# Reading a minibinder's interface with a DUF4369 protein

The starting design was an 87-residue helical minibinder that lay across the strands and loops of its target, a DUF4369 domain-containing protein from Ekhidna sp.

Target: MIKCLFTIFLLLYGFLSHTQRFSSEVFHDGYLITNEKDSVKGKLKYDLEANIITLVVGGKTLSFSSQKVFYFEIFDKILNNYRQFYSIPHTVNYDYKIPVLFEVVYEGKVSLLRRERIVSRTVNTTFTYWGGGNTFQNMIQYSYYFLDDKGDIRFFSGKKKDLLKYMSDKQSDIKQFIKQNKLNTEHASDLVRITAFYNSI

Starting design: GKFNAKKFFRPGFGRLANAFRQLIRSDAKANPALAETVEEILELMDRLEAVYEAAEASGSSGLSPEAQAILDQLQAAMDKYFEQLNQ

This is the structural model for those sequences.
Amino acid sequence: MIKCLFTIFLLLYGFLSHTQRFSSEVFHDGYLITNEKDSVKGKLKYDLEANIITLVVGGKTLSFSSQKVFYFEIFDKILNNYRQFYSIPHTVNYDYKIPVLFEVVYEGKVSLLRRERIVSRTVNTTFTYWGGGNTFQNMIQYSYYFLDDKGDIRFFSGKKKDLLKYMSDKQSDIKQFIKQNKLNTEHASDLVRITAFYNSI
Amino acid sequence: GKFNAKKFFRPGFGRLANAFRQLIRSDAKANPALAETVEEILELMDRLEAVYEAAEASGSSGLSPEAQAILDQLQAAMDKYFEQLNQ
Repeated sequence: MIKCLFTIFLLLYGFLSHTQRFSSEVFHDGYLITNEKDSVKGKLKYDLEANIITLVVGGKTLSFSSQKVFYFEIFDKILNNYRQFYSIPHTVNYDYKIPVLFEVVYEGKVSLLRRERIVSRTVNTTFTYWGGGNTFQNMIQYSYYFLDDKGDIRFFSGKKKDLLKYMSDKQSDIKQFIKQNKLNTEHASDLVRITAFYNSI
Repeated sequence: GKFNAKKFFRPGFGRLANAFRQLIRSDAKANPALAETVEEILELMDRLEAVYEAAEASGSSGLSPEAQAILDQLQAAMDKYFEQLNQ
């Protein structure tokens, strides 16, 4: 009886502990630099969809739009990694540009940038204690961009064809590198490897 | 506090170097009034990187007088850049 209760408790505990907290939902240690040259260290929570950063310093809460932020850096305690973000002019409607927050994922002559958003997706579950059916789960959706040495930002679709078109000056070498290493351009780590290789040749 | 070039352009800033260079070029394209200041910052960053690389190769520790002089110029150039962003 005691072992059965302990087993049931561990299963329930394991189930409850699988709740997701995304990096954008928590505050991280970091600092930001404003366009008015303020450098402020504190706890930061980003919202890339709204282009807003919330900063807590000395018990005070401040809100900054991407229009006022030059740069911020966090130690992401969910991902256990330093992450760096810049406010960069980007076209959002025809020729109209606004400052948009981008994360820098790889630095080179061509850099790899990323944005993220939380999306809700239907997950079909076969069995639950409440019966079968669909549940809604939040997940992270990443969007990747190339930033060249002229300051131009270009969205990357994830498709190999579009990657080779962007990297057309070295297309043969890129094709061979992808094939030899069995890389998938829709996988983030592989995209970083391809970008690093492209910059190295 | 205020932006401090010595802290921002510390030894090993190379992990920020290309993205930062590309960022300020993007700003200059969006606002051509920044172009001269951006060119000055880019040149000072090139000189600073060369000094840091030479110091690493020689095994020197601490911040050389040459690096400090360049950092002082970077501070002034970045101050000008921020001032121009708000015009």

The binder's helix 2 ran over the target's F70, Y86 and I88 and reached its loops around E107 and D149. Helix 4 met the target near N35 and F70, while the binder's N-terminal loop and helix 1 covered the target's I33.

All structures and binding outcomes here came from computation, not measurement. Each design was compared with the incumbent, the best so far, initially the starting design.

## S26Q

The binder's S26, in helix 2, rested against the target's G151 and hydrogen-bonded to its backbone. With glutamine there, computed binding went down sharply, and the binder could not be placed reliably. A longer side chain probably did not fit so close to the target's backbone.

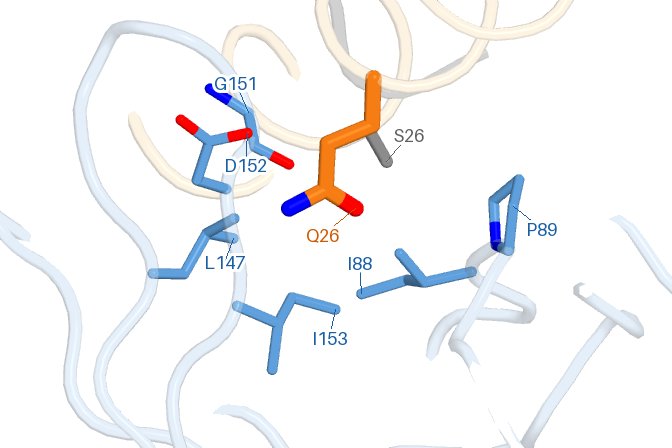
S26Q laid onto the incumbent's pose, with the old side chain gray, the new one orange and target residues, including G151 and D152, blue. Throughout, dashed lines are the polar contacts of just the one model drawn; only those that persist from model to model count as bonds in the text.

## Q22Y

The binder's Q22, also in helix 2, hydrogen-bonded to the target's S111 and the backbone of G108 and K109, and lay against L147 and D148. Tyrosine was predicted to be strongly deleterious. No dependable binding arrangement emerged, perhaps because a rigid ring could not reproduce the amide's hydrogen bonds.

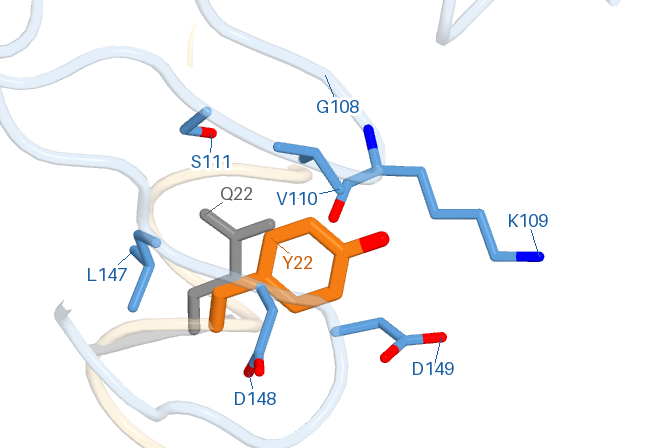
Q22Y among the target's G108, K109, S111 and L147.

## M78R

In helix 4, the binder's M78 touched the target's F70. The arginine design was expected to be a much weaker binder, and its position on the target was uncertain. Putting a charge into a hydrophobic contact was the likely cost.

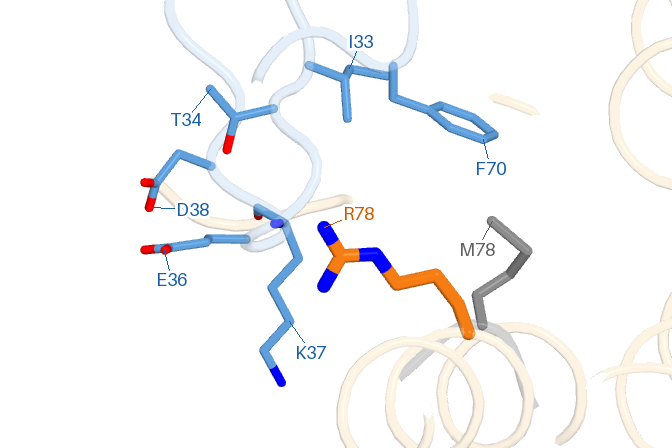
M78R overlaid on the incumbent's pose, near the target's I33, K37 and F70.

## A19Y

The binder's A19, in helix 2, nestled against the target's V104 and E107, with a hydrogen bond from its backbone to E107. Tyrosine greatly reduced predicted binding and left no trustworthy model of the complex. A space suited to a methyl group probably could not hold a ring.

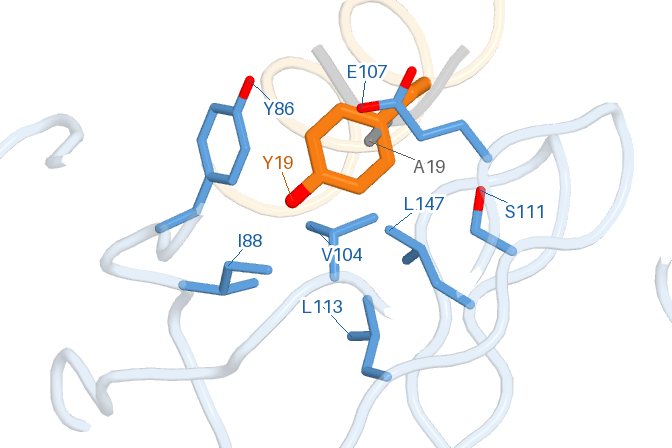
A19Y with the target's Y86, V104 and E107.

## Q22R

This edit put arginine at the binder's Q22, whose amide bonded to the target's G108, K109 and S111. It was predicted to weaken binding severely, and no clear docking emerged. Arginine can donate hydrogen bonds, but its length and charged head may have mismatched these partners.

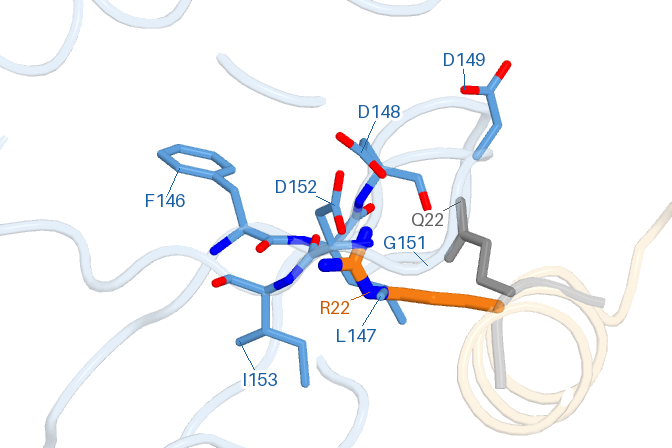
R22 of the Q22R design, laid onto the incumbent's pose beside the target's L147, D148 and D149.

## F20Y

The binder's F20, in helix 2, met the target's aromatic F70 and Y86, and tyrosine added a hydroxyl to its ring. Computed binding fell steeply, with the binder's placement left in doubt. The hydroxyl may have been crowded, or buried without a partner.

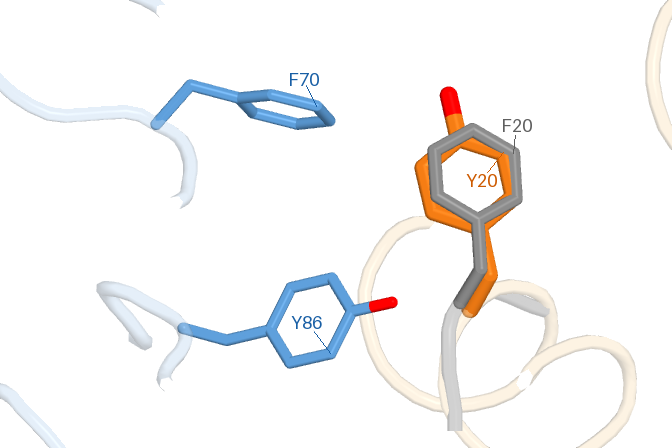
F20Y beside the target's F70 and Y86.

## K2F

In the N-terminal loop, the binder's K2 formed a salt bridge with the target's D38. Phenylalanine was predicted to be highly deleterious. The complex could not be modelled with confidence, plausibly because that charge pair had helped hold the loop in place.

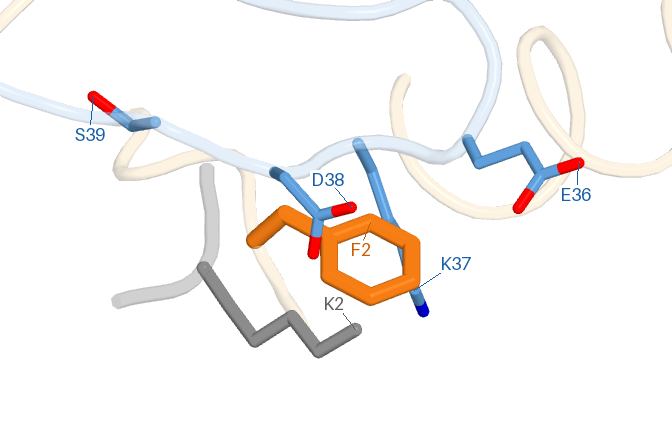
K2F superimposed on the incumbent's pose, near the target's K37, D38 and S39.

## Q22M

Methionine, similar in size, replaced the binder's Q22, the hydrogen-bond partner of the target's G108, K109 and S111. Predicted binding was reduced, so the starting design remained the incumbent. M22 touched the target's L147 and D149 without those bonds, and the binder's A30 lost contact with the target's P89. Matching glutamine's size apparently could not replace its polarity.

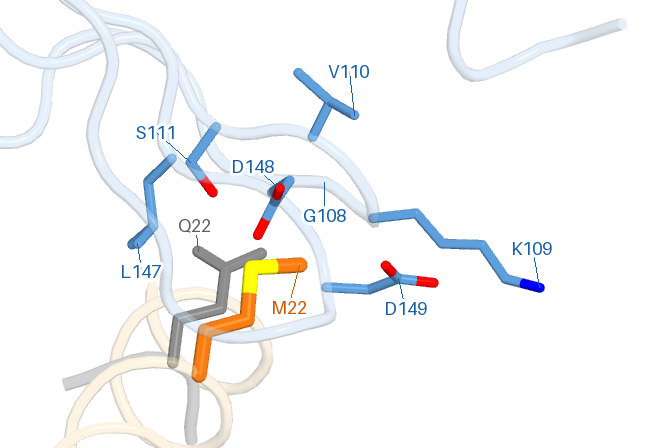
Q22M with the target's S111, L147 and D149.

## L23M

The binder's L23, in helix 2, sat on the hydrophobic patch formed by the target's F70, Y86 and I88. With methionine, computed binding went up greatly, and this design became the incumbent. M23 touched the same residues, so the contacts alone did not explain the gain. Its flexible, unbranched chain may have fitted the patch more closely.

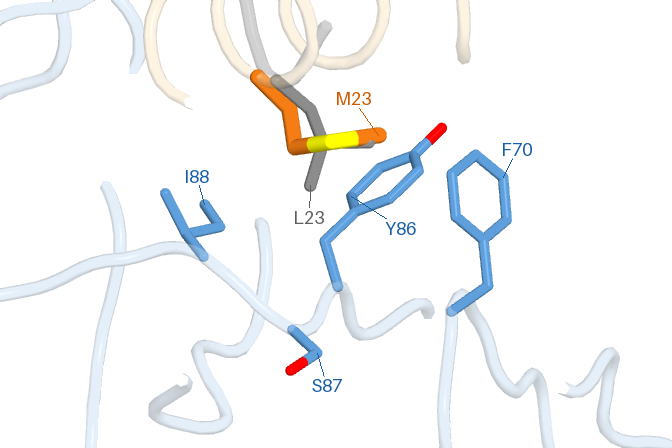
L23M against the target's F70, Y86 and I88.

## F3I

The binder's F3, in the N-terminal loop, leaned on the target's I33 and K37 and paired backbone to backbone with K37. Isoleucine was expected to make a far weaker binder than the incumbent, and yielded no reliable bound structure. A shorter, β-branched side chain may have covered I33 poorly or disturbed the backbone pairing.

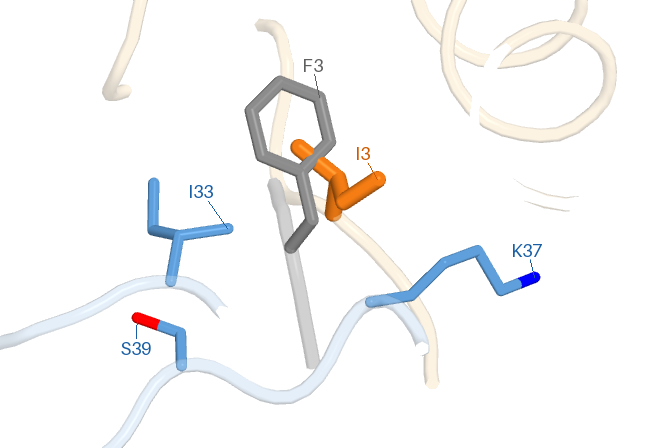
F3I laid onto the incumbent's pose, with the target's I33, K37 and S39.

## N86I

At the end of helix 4, the binder's N86 hydrogen-bonded to the backbone of the target's N35. Isoleucine was predicted to weaken binding. I86 touched the target's N35 and E36 without that bond, and the binder's Q22 lost a hydrogen bond to the target's D149 that the incumbent had. Nonpolar contact seemed a poor trade on this polar loop.

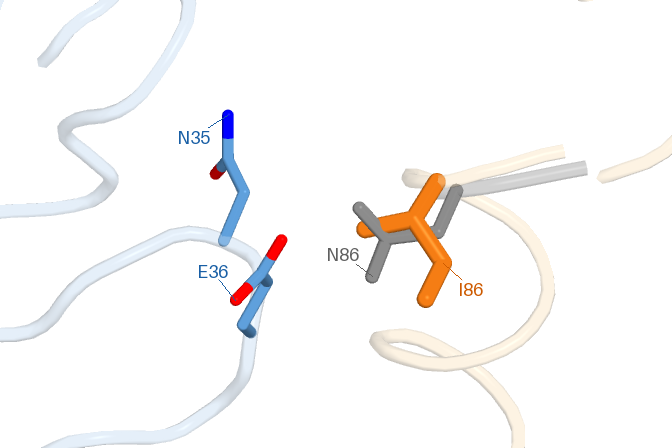
N86I beside the target's N35 and E36.

## Q22L

In the incumbent, the binder's Q22 hydrogen-bonded to the target's G108, K109, S111 and D149. With leucine there, predicted binding was greatly reduced. L22 lay against the target's L147, D148 and D149 but formed no hydrogen bonds with them or with the other partners. As with tyrosine, arginine and methionine, losing the amide was the likely cause.

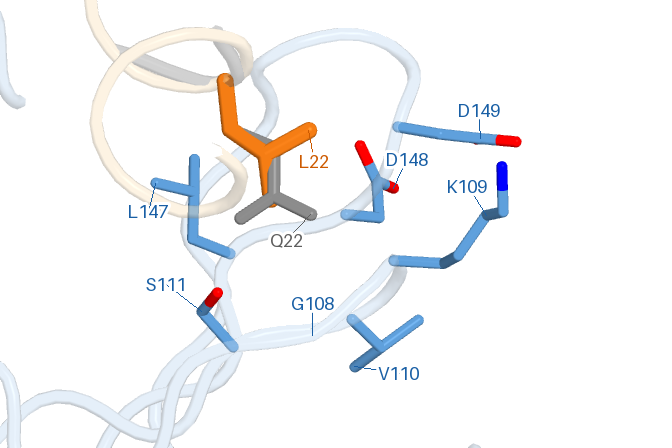
Q22L among the target's S111, L147, D148 and D149.

## F82Y

The binder's F82, in helix 4, was tucked among the target's I33, N35, K37 and F70. Tyrosine was predicted to be strongly deleterious, and the binding mode became uncertain. As at binder position 20, a snug site may have had no place for a hydroxyl.

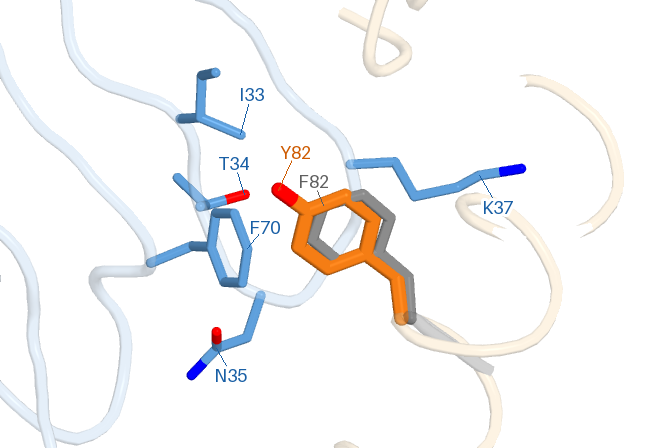
F82Y overlaid on the incumbent's pose, with the target's I33, N35, K37 and F70.

## L16R

Early in helix 2, the incumbent's L16 touched the target's Y71 and Q84, and its backbone hydrogen-bonded to E107. Arginine improved predicted binding and joined M23 in the incumbent. R16 kept only the Q84 contact, and the binder's R25 lost contact with the target's K150, so the contacts did not account for the gain. Longer-range attraction to the target's acidic E73 and E107 was one possibility.

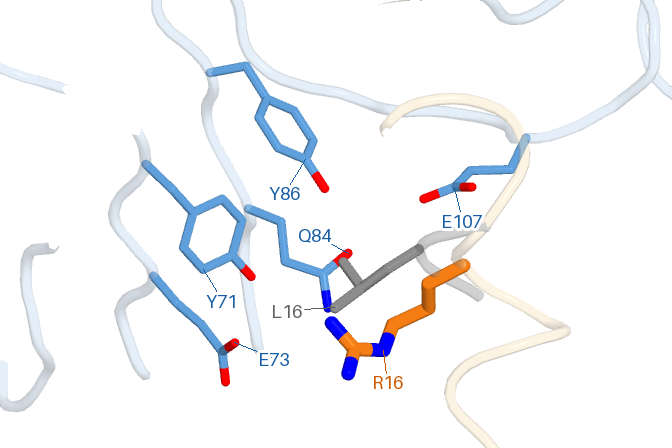
L16R with the target's Y71, E73, Q84 and E107.

## D27K

The binder's D27, in helix 2, rested against the target's P89, and lysine reversed its charge. The edit was predicted to strengthen binding and was kept. K27 still touched P89 and also hydrogen-bonded to the backbone of the target's S87, although the binder's F82 lost contact with the target's I33. Lysine probably helped by reaching a backbone carbonyl with a donor that aspartate lacked.

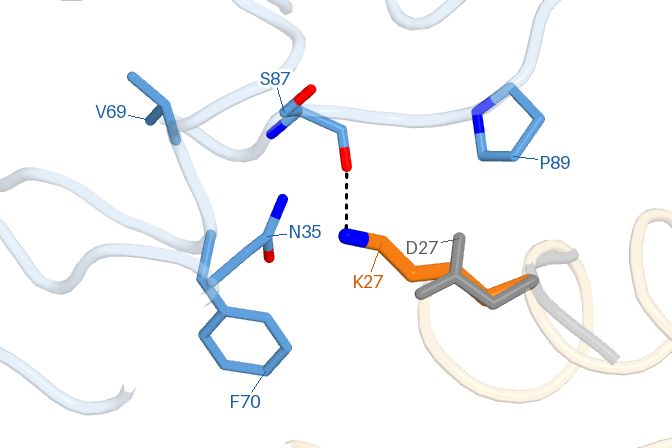
D27K near the target's S87 and P89.

## The edits taken together

The best design overall combined L16R, L23M and D27K. It was expected to be a much stronger binder than the starting design, and its interface was modelled with confidence.

Final design: GKFNAKKFFRPGFGRRANAFRQMIRSKAKANPALAETVEEILELMDRLEAVYEAAEASGSSGLSPEAQAILDQLQAAMDKYFEQLNQ

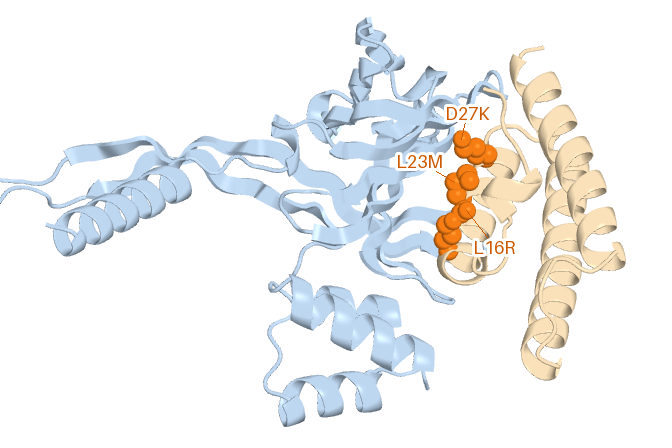
The whole final complex, with the target pale blue, the binder pale orange and the side chains from L16R, L23M and D27K as orange spheres.

## What this target wants from a binder

The predictions favored a closely fitted hydrophobic center. On the binder, that meant small A19 against the target's V104, and F20, flexible M23, M78 and F82 around the target's F70. In the binder's N-terminal loop, they preferred aromatic F3 over the target's I33 and positive K2 beside the target's D38.

Around that center, they favored polar side chains that bonded to the target's backbone: the binder's Q22 amide, short S26, long K27 and N86. Arginine was also preferred to leucine at binder position 16, for less clear reasons.

They argued against extra bulk at binder positions 19 and 26, ring hydroxyls at 20 and 82, arginine at 78, isoleucine at 3, and trading the polar contacts at 2, 22 or 86 for hydrophobic ones.